# Side-chain replacements in an antibody against a Micromonospora AP2 domain-containing protein

The target was an AP2 domain-containing protein from Micromonospora, possibly a single domain of it.

Target sequence: MRIERHWWNGDRSLRGRRDVYIRTDGQRWEVEAQTGGIAGRSKLHPCPGRASAEILADAWRGGRPEWREVVA

The site comprised strands, their adjoining loops and a stretch of helix. The binder was an antibody Fv with heavy (HC) and light (LC) chains.

Starting design: VH: EVQLVESGGGLVQPGGSLRLSCAASGFTIEDYYIHWVRQAPGKGLEWVAYIDTEIGLISYADSVKGRFTISADTSKNTAYLQMNSLRAEDTAVYYCARGIAERVGGKTRHTLSSMAYWGQGTLVTVSS VL: DIQMTQSPSSLSASVGDRVTITCRASQSISDYLAWYQQKPGKAPKLLIYSADNLQSGVPSRFSGSRSGTDFTLTISSLQPEDFATYYCQQGSSSRRTFGQGTKVEIK

Co-folded model of the target and the binder:
Amino acid sequence: MRIERHWWNGDRSLRGRRDVYIRTDGQRWEVEAQTGGIAGRSKLHPCPGRASAEILADAWRGGRPEWREVVA
Amino acid sequence: EVQLVESGGGLVQPGGSLRLSCAASGFTIEDYYIHWVRQAPGKGLEWVAYIDTEIGLISYADSVKGRFTISADTSKNTAYLQMNSLRAEDTAVYYCARGIAERVGGKTRHTLSSMAYWGQGTLVTVSS
Amino acid sequence: DIQMTQSPSSLSASVGDRVTITCRASQSISDYLAWYQQKPGKAPKLLIYSADNLQSGVPSRFSGSRSGTDFTLTISSLQPEDFATYYCQQGSSSRRTFGQGTKVEIK
């Protein structure tokens, strides 16, 4: 599944890094919350569509302004 | 060892209240959805609610919305179900349950859609 | 909510039979479907997650498949310990829903 949107919290420490992804293959949508970077742990939530995924991804960022979107 | 233990069930009159507990061990409840699922005597499974304690995401079945409150105390690694305005149709065995974790591409993925670990259940009887 | 229609409601089968249970979702749920086995007086046991992934410790005679919104649990050769009630469960929406169950009984 491809990355549709990606944010990270700007914390460069190994344990403090948090990432949120919206992923899709065009039919399925998922939000992934990642703790500790690529080698860390992930929590995955399937979503029925883009709108639901964007709401959940915002909730998982806690509405905090310090999150940075990663542009592909 | 992953373990979930429910407690707090019992006999209560209609309109009454009970609080169920789900004590977790062998994992940290912040990392998973914790679900409550109930089963009335001789009937099928009915999902009740889940909580994600990391972000405070909560969902309820329509049959309990406004009457039941799911919560957690992460310092005790315990989830709760506060049941108010109880009705006869709330009579059931109440289970708590947790999702699965799987390895994908060299990392651990905590799947939120399935319930791999279940407690033994606690009986709630609502009767006059 | 997403309705899960399970069929049949019950069936009778003999040891060694191939058993097929189906579950239909009222809308697309992708592959976010699980199958559970439950015996009287016990908690449910996860058999299959994500439509076709066998849970650890579950015998290989159990398998799951998907075609669109139709999902199938297959027991290739029924064993005495497989007489139980089976439930499907969707995990695609913010709410979870179960099918009504299929009781598998000895013939």
């Amino acid at each position: 599944m491809r990355i549709e949107r990606h944010w990270w919290n700007g914390d460069r420490s190994l344990r403090g890094r948090r990432d949120v992804y919206i992923r899709t293959d065009g039919q399925r949508w998922e939000v992934e919350a990642q703790t500790g970077g690529i080698a860390g742990r992930s929590k995955l939530h399937p979503c029925p569509g883009r709108a639901s995924a964007e709401i959940l991804a915002d909730a998982w960022r806690g509405g905090r302004p310090e999150w940075r979107e990663v542009v592909a | 060892e992953v373990q979930l233990v429910e407690s707090g069930g019992g006999l209560v009159q209609p309109g009454g209240s009970l609080r169920l507990s789900c004590a977790a061990s062998g994992f940290t409840i912040e990392d998973y959805y914790i679900h409550w699922v109930r089963q009335a005597p001789g009937k099928g499974l009915e999902w009740v609610a889940y909580i994600d304690t990391e972000i405070g995401l909560i969902s309820y079945a329509d049959s309990v919305k406004g009457r039941f409150t799911i919560s957690a105390d992460t310092s005790k690694n315990t989830a709760y179900l506060q049941m108010n305005s109880l009705r006869a149709e709330d009579t059931a065995v109440y289970y708590c349950a947790r999702g699965i974790a799987e390895r994908v591409g060299g990392k651990t993925r905590h799947t939120l859609s399935s319930m791999a670990y279940w407690g033994q259940g606690t009986l709630v009887t609502v009767s006059s | 909510d997403i309705q899960m229609t399970q069929s049949p409601s019950s069936l009778s089968a003999s040891v060694g039979d191939r058993v097929t249970i189906t579950c239909r979702a009222s809308q697309s749920i992708s592959d976010y479907l699980a199958w559970y086995q439950q015996k009287p007086g016990k908690a449910p046991k996860l058999l299959i997650y994500s439509a076709d992934n066998l849970q650890s410790g579950v015998p290989s005679r159990f398998s799951g498949s998907r075609s669109g919104t139709d999902f199938t649990l297959t027991i290739s050769s029924l064993q005495p310990e497989d007489f139980a009630t089976y439930y499907c469960q969707q995990g695609s929406s913010s709410r979870r829903t179960f099918g009504q169950g299929t009781k598998v009984e000895i013939k």

Numbering is sequential along each chain, and residues without an HC or LC label belong to the target. Initially, HC CDR-H3 made backbone hydrogen bonds to the strand containing Ser42 and Leu44, while acidic binder residues paired with Arg28, Arg41 and Lys43. All structures and effects below are model predictions that no experiment has verified. Each mutant was built on, and compared with, the current lead, at first the starting design.

## 1. LC p.Ser30Trp

LC Ser30, in CDR-L1, lay against Arg28. With tryptophan there, predicted binding was unchanged, and the replacement was not kept. The indole reached Gln27 as well as Arg28, but covering more of this polar loop apparently brought little benefit.

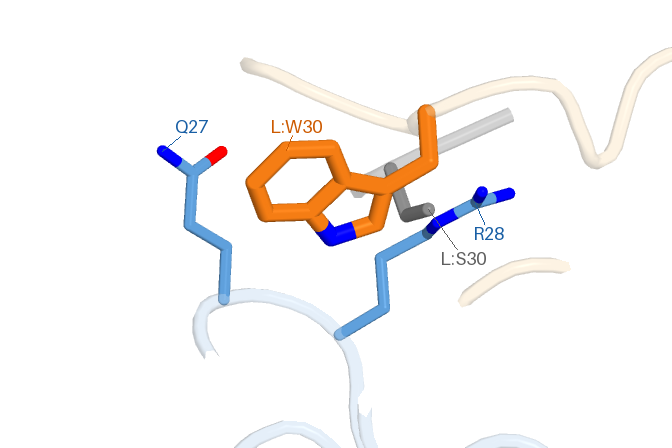
LC p.Ser30Trp beside Gln27 and Arg28, with the old side chain gray, the new one orange and target residues blue. In every panel, a dashed line is a polar contact in that particular model; some don't hold up in repeat predictions, and the text doesn't count them.

## 2. HC p.Asp31Val, p.Thr108Ser and p.Leu112Tyr

HC Asp31 formed a salt bridge with Arg41, HC Thr108 bonded backbone to backbone with Ser42, and HC Leu112 rested on His45. Together the replacements were predicted to be damaging and were discarded. The model found no reliable binding arrangement. Lost charge pairing or crowding by tyrosine could have contributed, but the effects were inseparable.

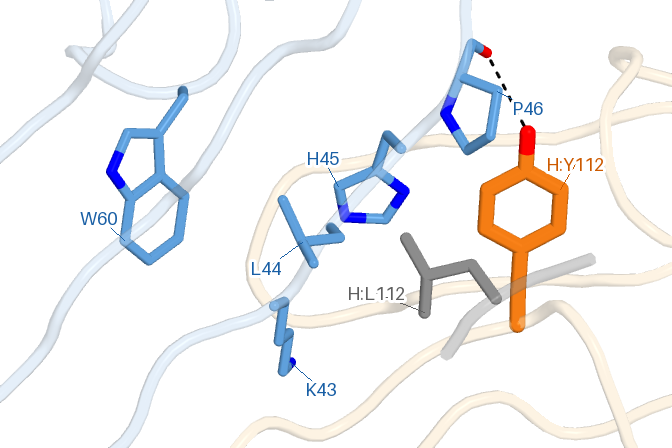
HC p.Leu112Tyr with Lys43, Leu44, His45, Pro46 and Trp60.

## 3. HC p.Lys107Pro and p.His110Val

In CDR-H3, HC Lys107 paired with Glu32 but lay near the similarly charged Arg23. HC His110 made backbone hydrogen bonds to Ser42 and Leu44. The modelled interface improved, and this mutant became the current lead.

HC Pro107 nestled against Ile38, Arg41 and Ser42, while HC Val110 kept the backbone bonds and added contact with Arg41 and Lys43. HC Arg103 and HC Thr108 gained bonds to the backbone of Ala39 and Gly40, respectively. Proline restricts a loop and valine favors extended strands, so either or both may have helped CDR-H3 lie along the target strand.

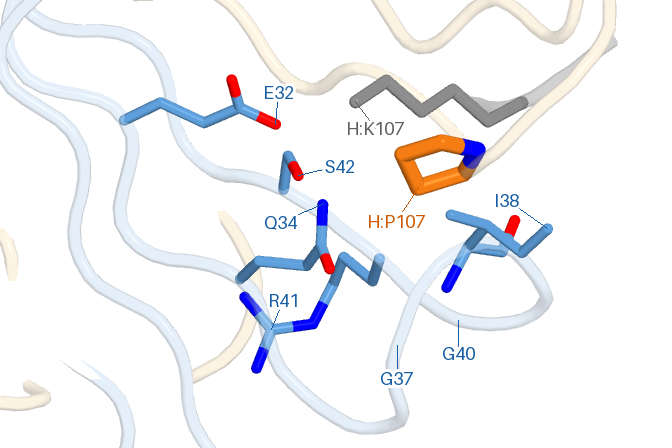
HC p.Lys107Pro with Glu32, Ile38, Arg41 and Ser42.

## 4. HC p.Thr111Val

HC Thr111 touched Leu44. Exchanging its hydroxyl for a methyl was expected to reduce affinity, so threonine stayed. Valine made no persistent target contact, and packing on Arg41 and Lys43 was lost elsewhere. Because the side chains are similar in shape, the hydroxyl may have helped position the loop.

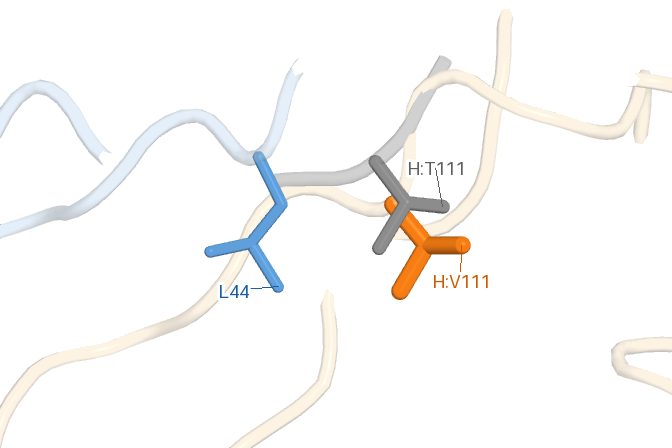
HC p.Thr111Val beside Leu44.

## 5. HC p.Asp52Trp and p.Pro107Leu

HC Asp52, in CDR-H2, paired with Lys43 and touched Trp60; HC Pro107 contacted Ile38, Arg41 and Ser42. Predicted binding was far weaker, and the mutant was dropped. It could not be placed reliably on the target. Added bulk, a lost charge and a freer loop were all plausible causes.

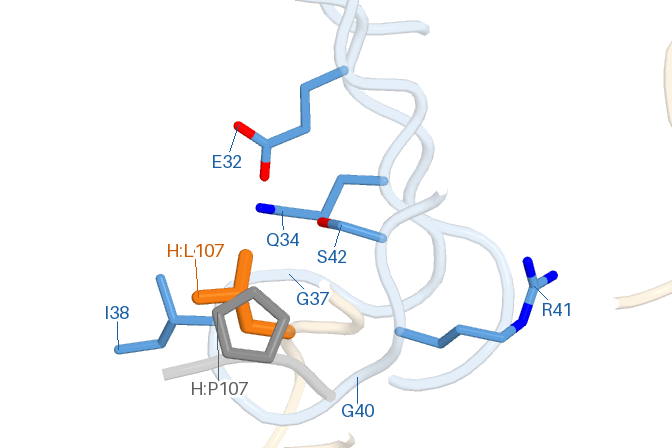
HC p.Pro107Leu, superimposed on the earlier design's pose, with Ile38, Arg41 and Ser42.

## 6. HC p.Asp52Ser

Here the aspartate facing Lys43 and Trp60 was replaced alone. The change was predicted to be damaging and was not retained. Again no dependable pose emerged. Serine adds no bulk, so the likeliest explanation was loss of the carboxylate that complemented Lys43.

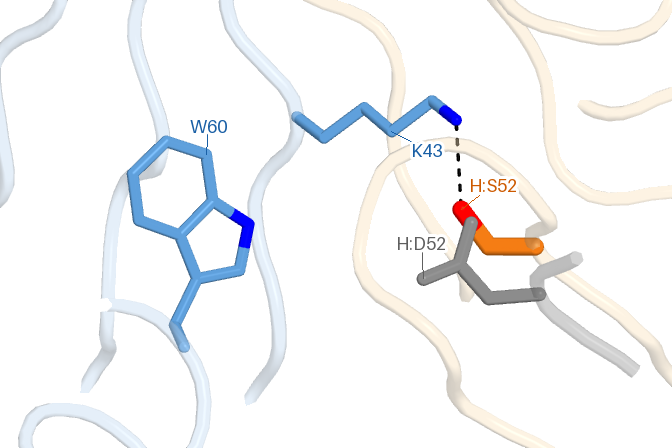
HC p.Asp52Ser with Lys43 and Trp60.

## 7. LC p.Ser30Tyr

In the current lead, LC Ser30 touched and hydrogen-bonded to Arg28. Predicted binding was stronger with tyrosine, which was carried forward. The ring lay against Gln27 and Arg28, and the residue bonded to the Gln27 backbone. Further away, HC Tyr32 engaged Arg41. Tryptophan had covered the same loop without that bond, suggesting a role for the hydroxyl, although it had been tested on an earlier lead.

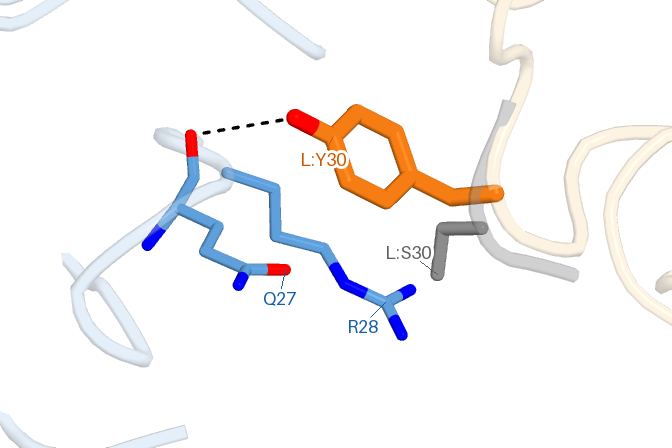
LC p.Ser30Tyr beside Gln27 and Arg28.

## 8. HC p.Pro107Ser

The ring of HC Pro107 sat against Ile38, Arg41 and Ser42. With serine the modelled interface deteriorated, so proline remained. Serine contacted only Ala39, and HC Arg103 lost its backbone bonds to Ala39 and Gly40. Proline probably supplied both nonpolar surface and a loop shape that positioned its neighbors.

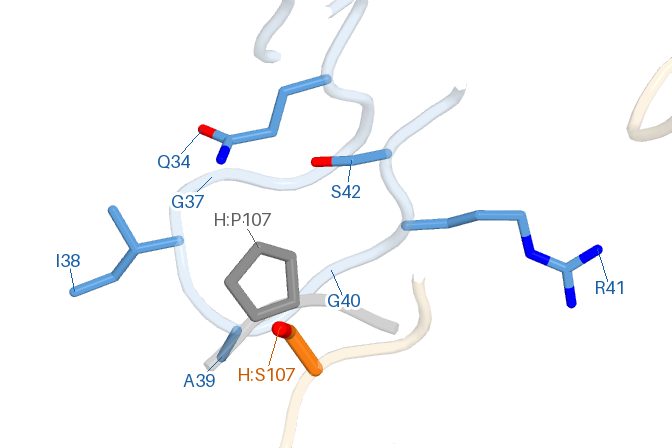
HC p.Pro107Ser with Ile38, Ala39, Arg41 and Ser42.

## 9. HC p.Pro107Lys and p.Thr108Ile, LC p.Ser92Asn

Next to HC Pro107 and its Ile38 contact, HC Thr108 bonded to the backbone of Gly40 and Ser42 and leaned on Arg41. LC Ser92, in CDR-L3, grazed Pro46. Predicted binding was reduced, and none of the replacements was kept. All the new side chains made only glancing contacts, and the backbone bonds at HC position 108 vanished. Disturbed strand pairing was a likely cause, though no single replacement could be blamed.

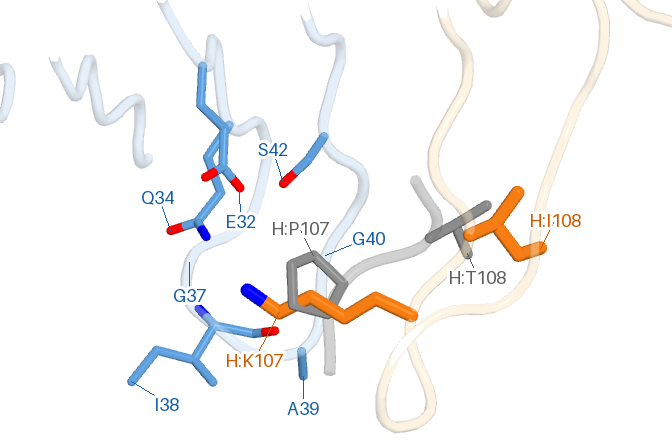
HC p.Pro107Lys and p.Thr108Ile with Gln34, Ile38, Gly40 and Ser42.

## 10. LC p.Ser92Trp

LC Ser92 only just reached Pro46. Tryptophan was predicted to be tolerated, without advantage, and the current lead stood. The indole spread across Pro46, Cys47 and Pro48. Aromatic rings often stack well on proline, so the contacts did not explain the lack of gain.

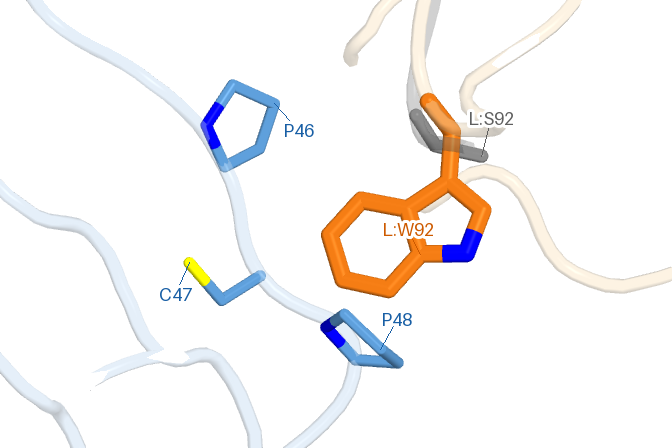
LC p.Ser92Trp with Pro46, Cys47 and Pro48.

## 11. HC p.Tyr32Phe and p.Pro107Val

HC Tyr32, in CDR-H1, lay against and hydrogen-bonded to Arg41, which HC Pro107 also touched, along with Ile38 and Ser42. The pair of replacements was expected to reduce affinity and was set aside. Phenylalanine, lacking the hydroxyl, left Arg41 and merely brushed Lys43. Valine retained only Ile38, and HC Arg103 lost its bonds to the target backbone. This resembled the effect of serine at HC position 107, although either replacement could have contributed.

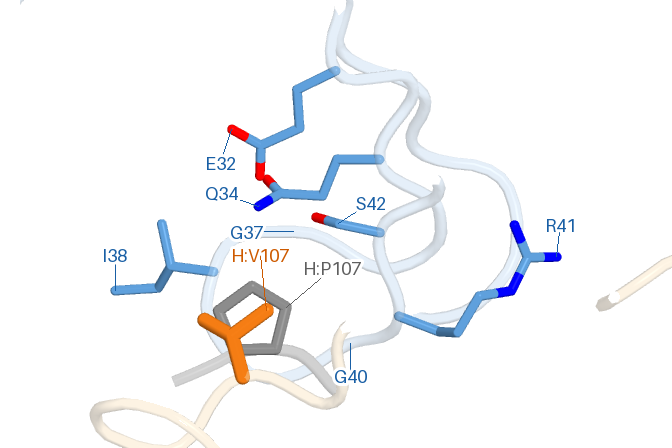
HC p.Pro107Val with Ile38, Arg41 and Ser42.

## 12. HC p.Leu112Val

HC Leu112 rested on His45. Shortening it to valine was predicted to be advantageous, and the mutant became the current lead. Valine kept that contact, while HC Tyr50 gained a hydrogen bond to His45, HC Glu54 paired with Arg41, and HC Leu57 met Leu56. HC Tyr32 released Arg41. The smaller side chain may have let CDR-H2 settle closer.

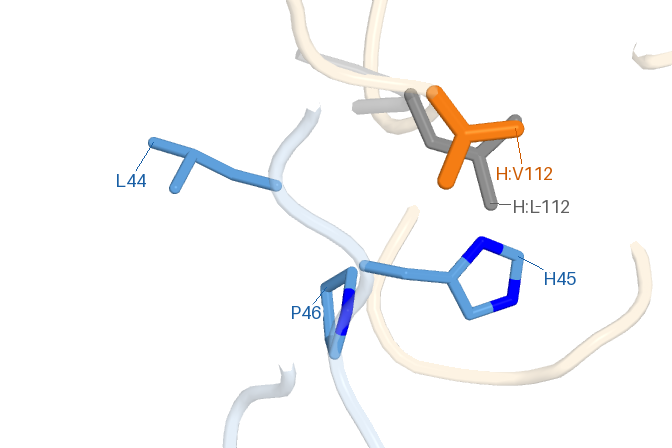
HC p.Leu112Val with Leu44, His45 and Pro46.

## 13. LC p.Ser92Trp

LC Ser92, still at the fringe of Pro46, was replaced on the new lead. Predicted binding was essentially unchanged, and serine stayed. Tryptophan again covered Pro46, Cys47 and Pro48, while LC Tyr30 lost its bond to Gln27. The two changes may have offset each other.

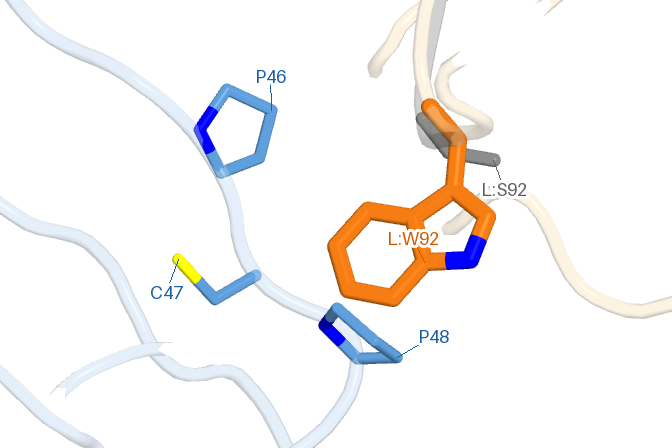
LC p.Ser92Trp against Pro46, Cys47 and Pro48.

## 14. HC p.Arg109Gly

HC Arg109 lay against Leu44, midway along the strand-pairing segment. The modelled interface deteriorated sharply with glycine, which was rejected. The Leu44 contact disappeared, HC Pro107 left Arg41 and Ser42, and HC Glu54 lost its salt bridge to Arg41. Glycine probably both removed packing surface and made the segment too flexible.

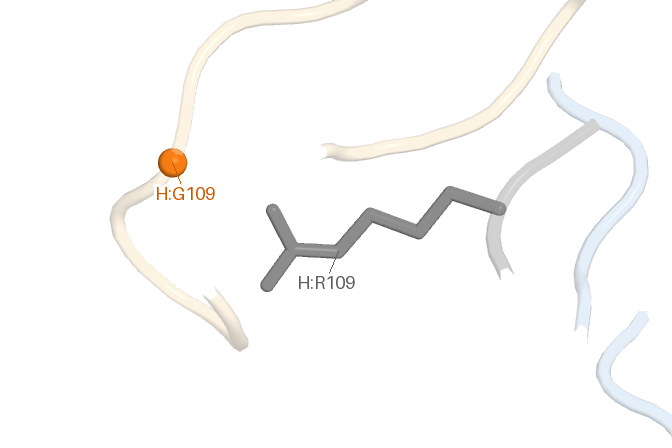
HC p.Arg109Gly, with the old binder superimposed on the new pose and no target residue near enough to draw.

## 15. HC p.Leu57Asn

HC Leu57, in CDR-H2, contacted Leu56 on the target helix. Predicted binding was weaker with asparagine, so leucine was kept. The amide only skimmed His45 and Leu56, and LC Tyr32 lost its hydrogen bond to Glu30. A polar group was presumably a poor partner for this hydrophobic patch.

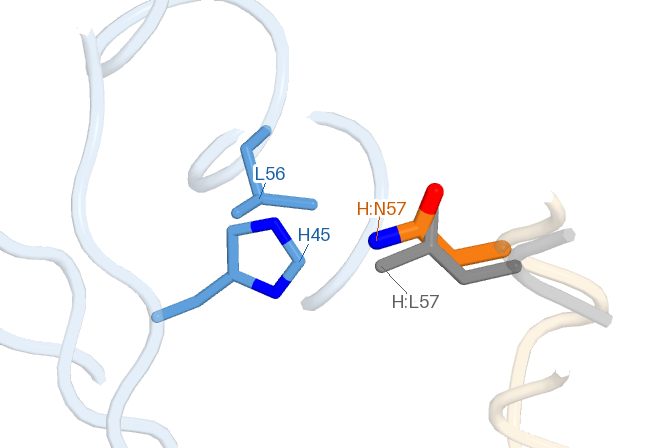
HC p.Leu57Asn with His45 and Leu56.

## 16. HC p.Ile100His, LC p.Ser92Trp and p.Arg96Phe

Neither HC Ile100 nor LC Arg96 touched the target consistently, and LC Ser92 grazed Pro46. The combination was expected to enhance affinity and became the current lead. Tryptophan covered Pro46, Cys47 and Pro48, whereas histidine and phenylalanine made no lasting target contact. Because tryptophan alone had been neutral, the gain probably required at least one of the others, perhaps through loop support. Direct contacts did not explain it.

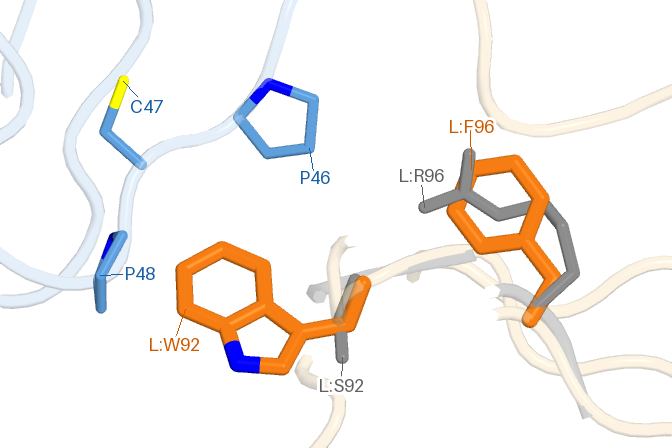
LC p.Ser92Trp and p.Arg96Phe with Pro46, Cys47 and Pro48.

## 17. HC p.Asp31Tyr and p.Tyr32Trp, LC p.Trp92Val

HC Asp31 paired with Arg41, HC Tyr32 brushed Lys43, and LC Trp92 covered Pro46 through Pro48. Predicted binding was greatly reduced, and the current lead was retained. HC Tyr31 touched Arg41 but could form no salt bridge, HC Trp32 added little, and LC Val92 had no stable target contact. HC Arg103 also lost its bond to Ala39. Losses on both chains probably combined, in unknown proportions.

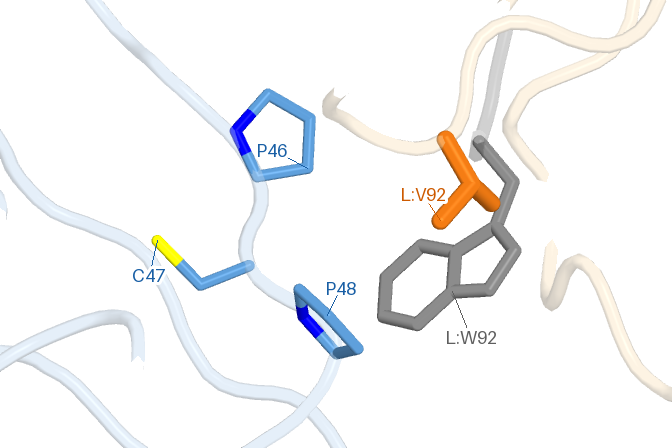
LC p.Trp92Val with Pro46, Cys47 and Pro48.

## What the predictions favored

The best design was mutant 16, with a confidently modelled interface and far stronger predicted binding than the start. It carried HC p.Ile100His, p.Lys107Pro, p.His110Val and p.Leu112Val, and LC p.Ser30Tyr, p.Ser92Trp and p.Arg96Phe.

Final design: VH: EVQLVESGGGLVQPGGSLRLSCAASGFTIEDYYIHWVRQAPGKGLEWVAYIDTEIGLISYADSVKGRFTISADTSKNTAYLQMNSLRAEDTAVYYCARGHAERVGGPTRVTVSSMAYWGQGTLVTVSS VL: DIQMTQSPSSLSASVGDRVTITCRASQSIYDYLAWYQQKPGKAPKLLIYSADNLQSGVPSRFSGSRSGTDFTLTISSLQPEDFATYYCQQGWSSRFTFGQGTKVEIK

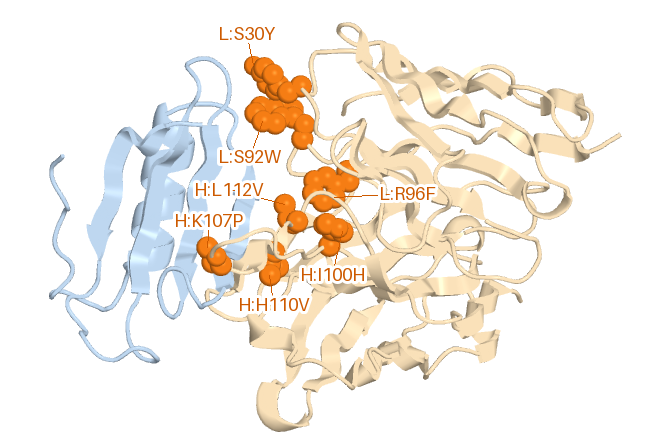
The final complex, with the target pale blue, the binder pale orange and side chains differing from the start as orange spheres.

The predictions favored a CDR-H3 that paired backbone to backbone with Gly40, Ser42 and Leu44 through HC Thr108 and HC Val110. They preferred rigid proline at HC position 107 near Ile38, arginine at HC 109 and threonine at HC 111 against Leu44, and compact valine at HC 112 against His45.

Around this core, the modelled interface matched Lys43 and Arg41 with carboxylates from HC Asp52, HC Glu54 and HC Asp31, of which only HC Asp52 was tested alone. Leu56 favored hydrophobic leucine at HC 57, and the Gln27–Arg28 loop favored tyrosine at LC 30. Tryptophan at LC 92 suited the proline-rich patch, but helped only as part of a combination with HC His100 and LC Phe96.

The predictions argued against loosening CDR-H3 with glycine or serine, removing the acid facing Lys43, placing a polar residue against Leu56, or adding aromatic bulk merely to enlarge the contact area.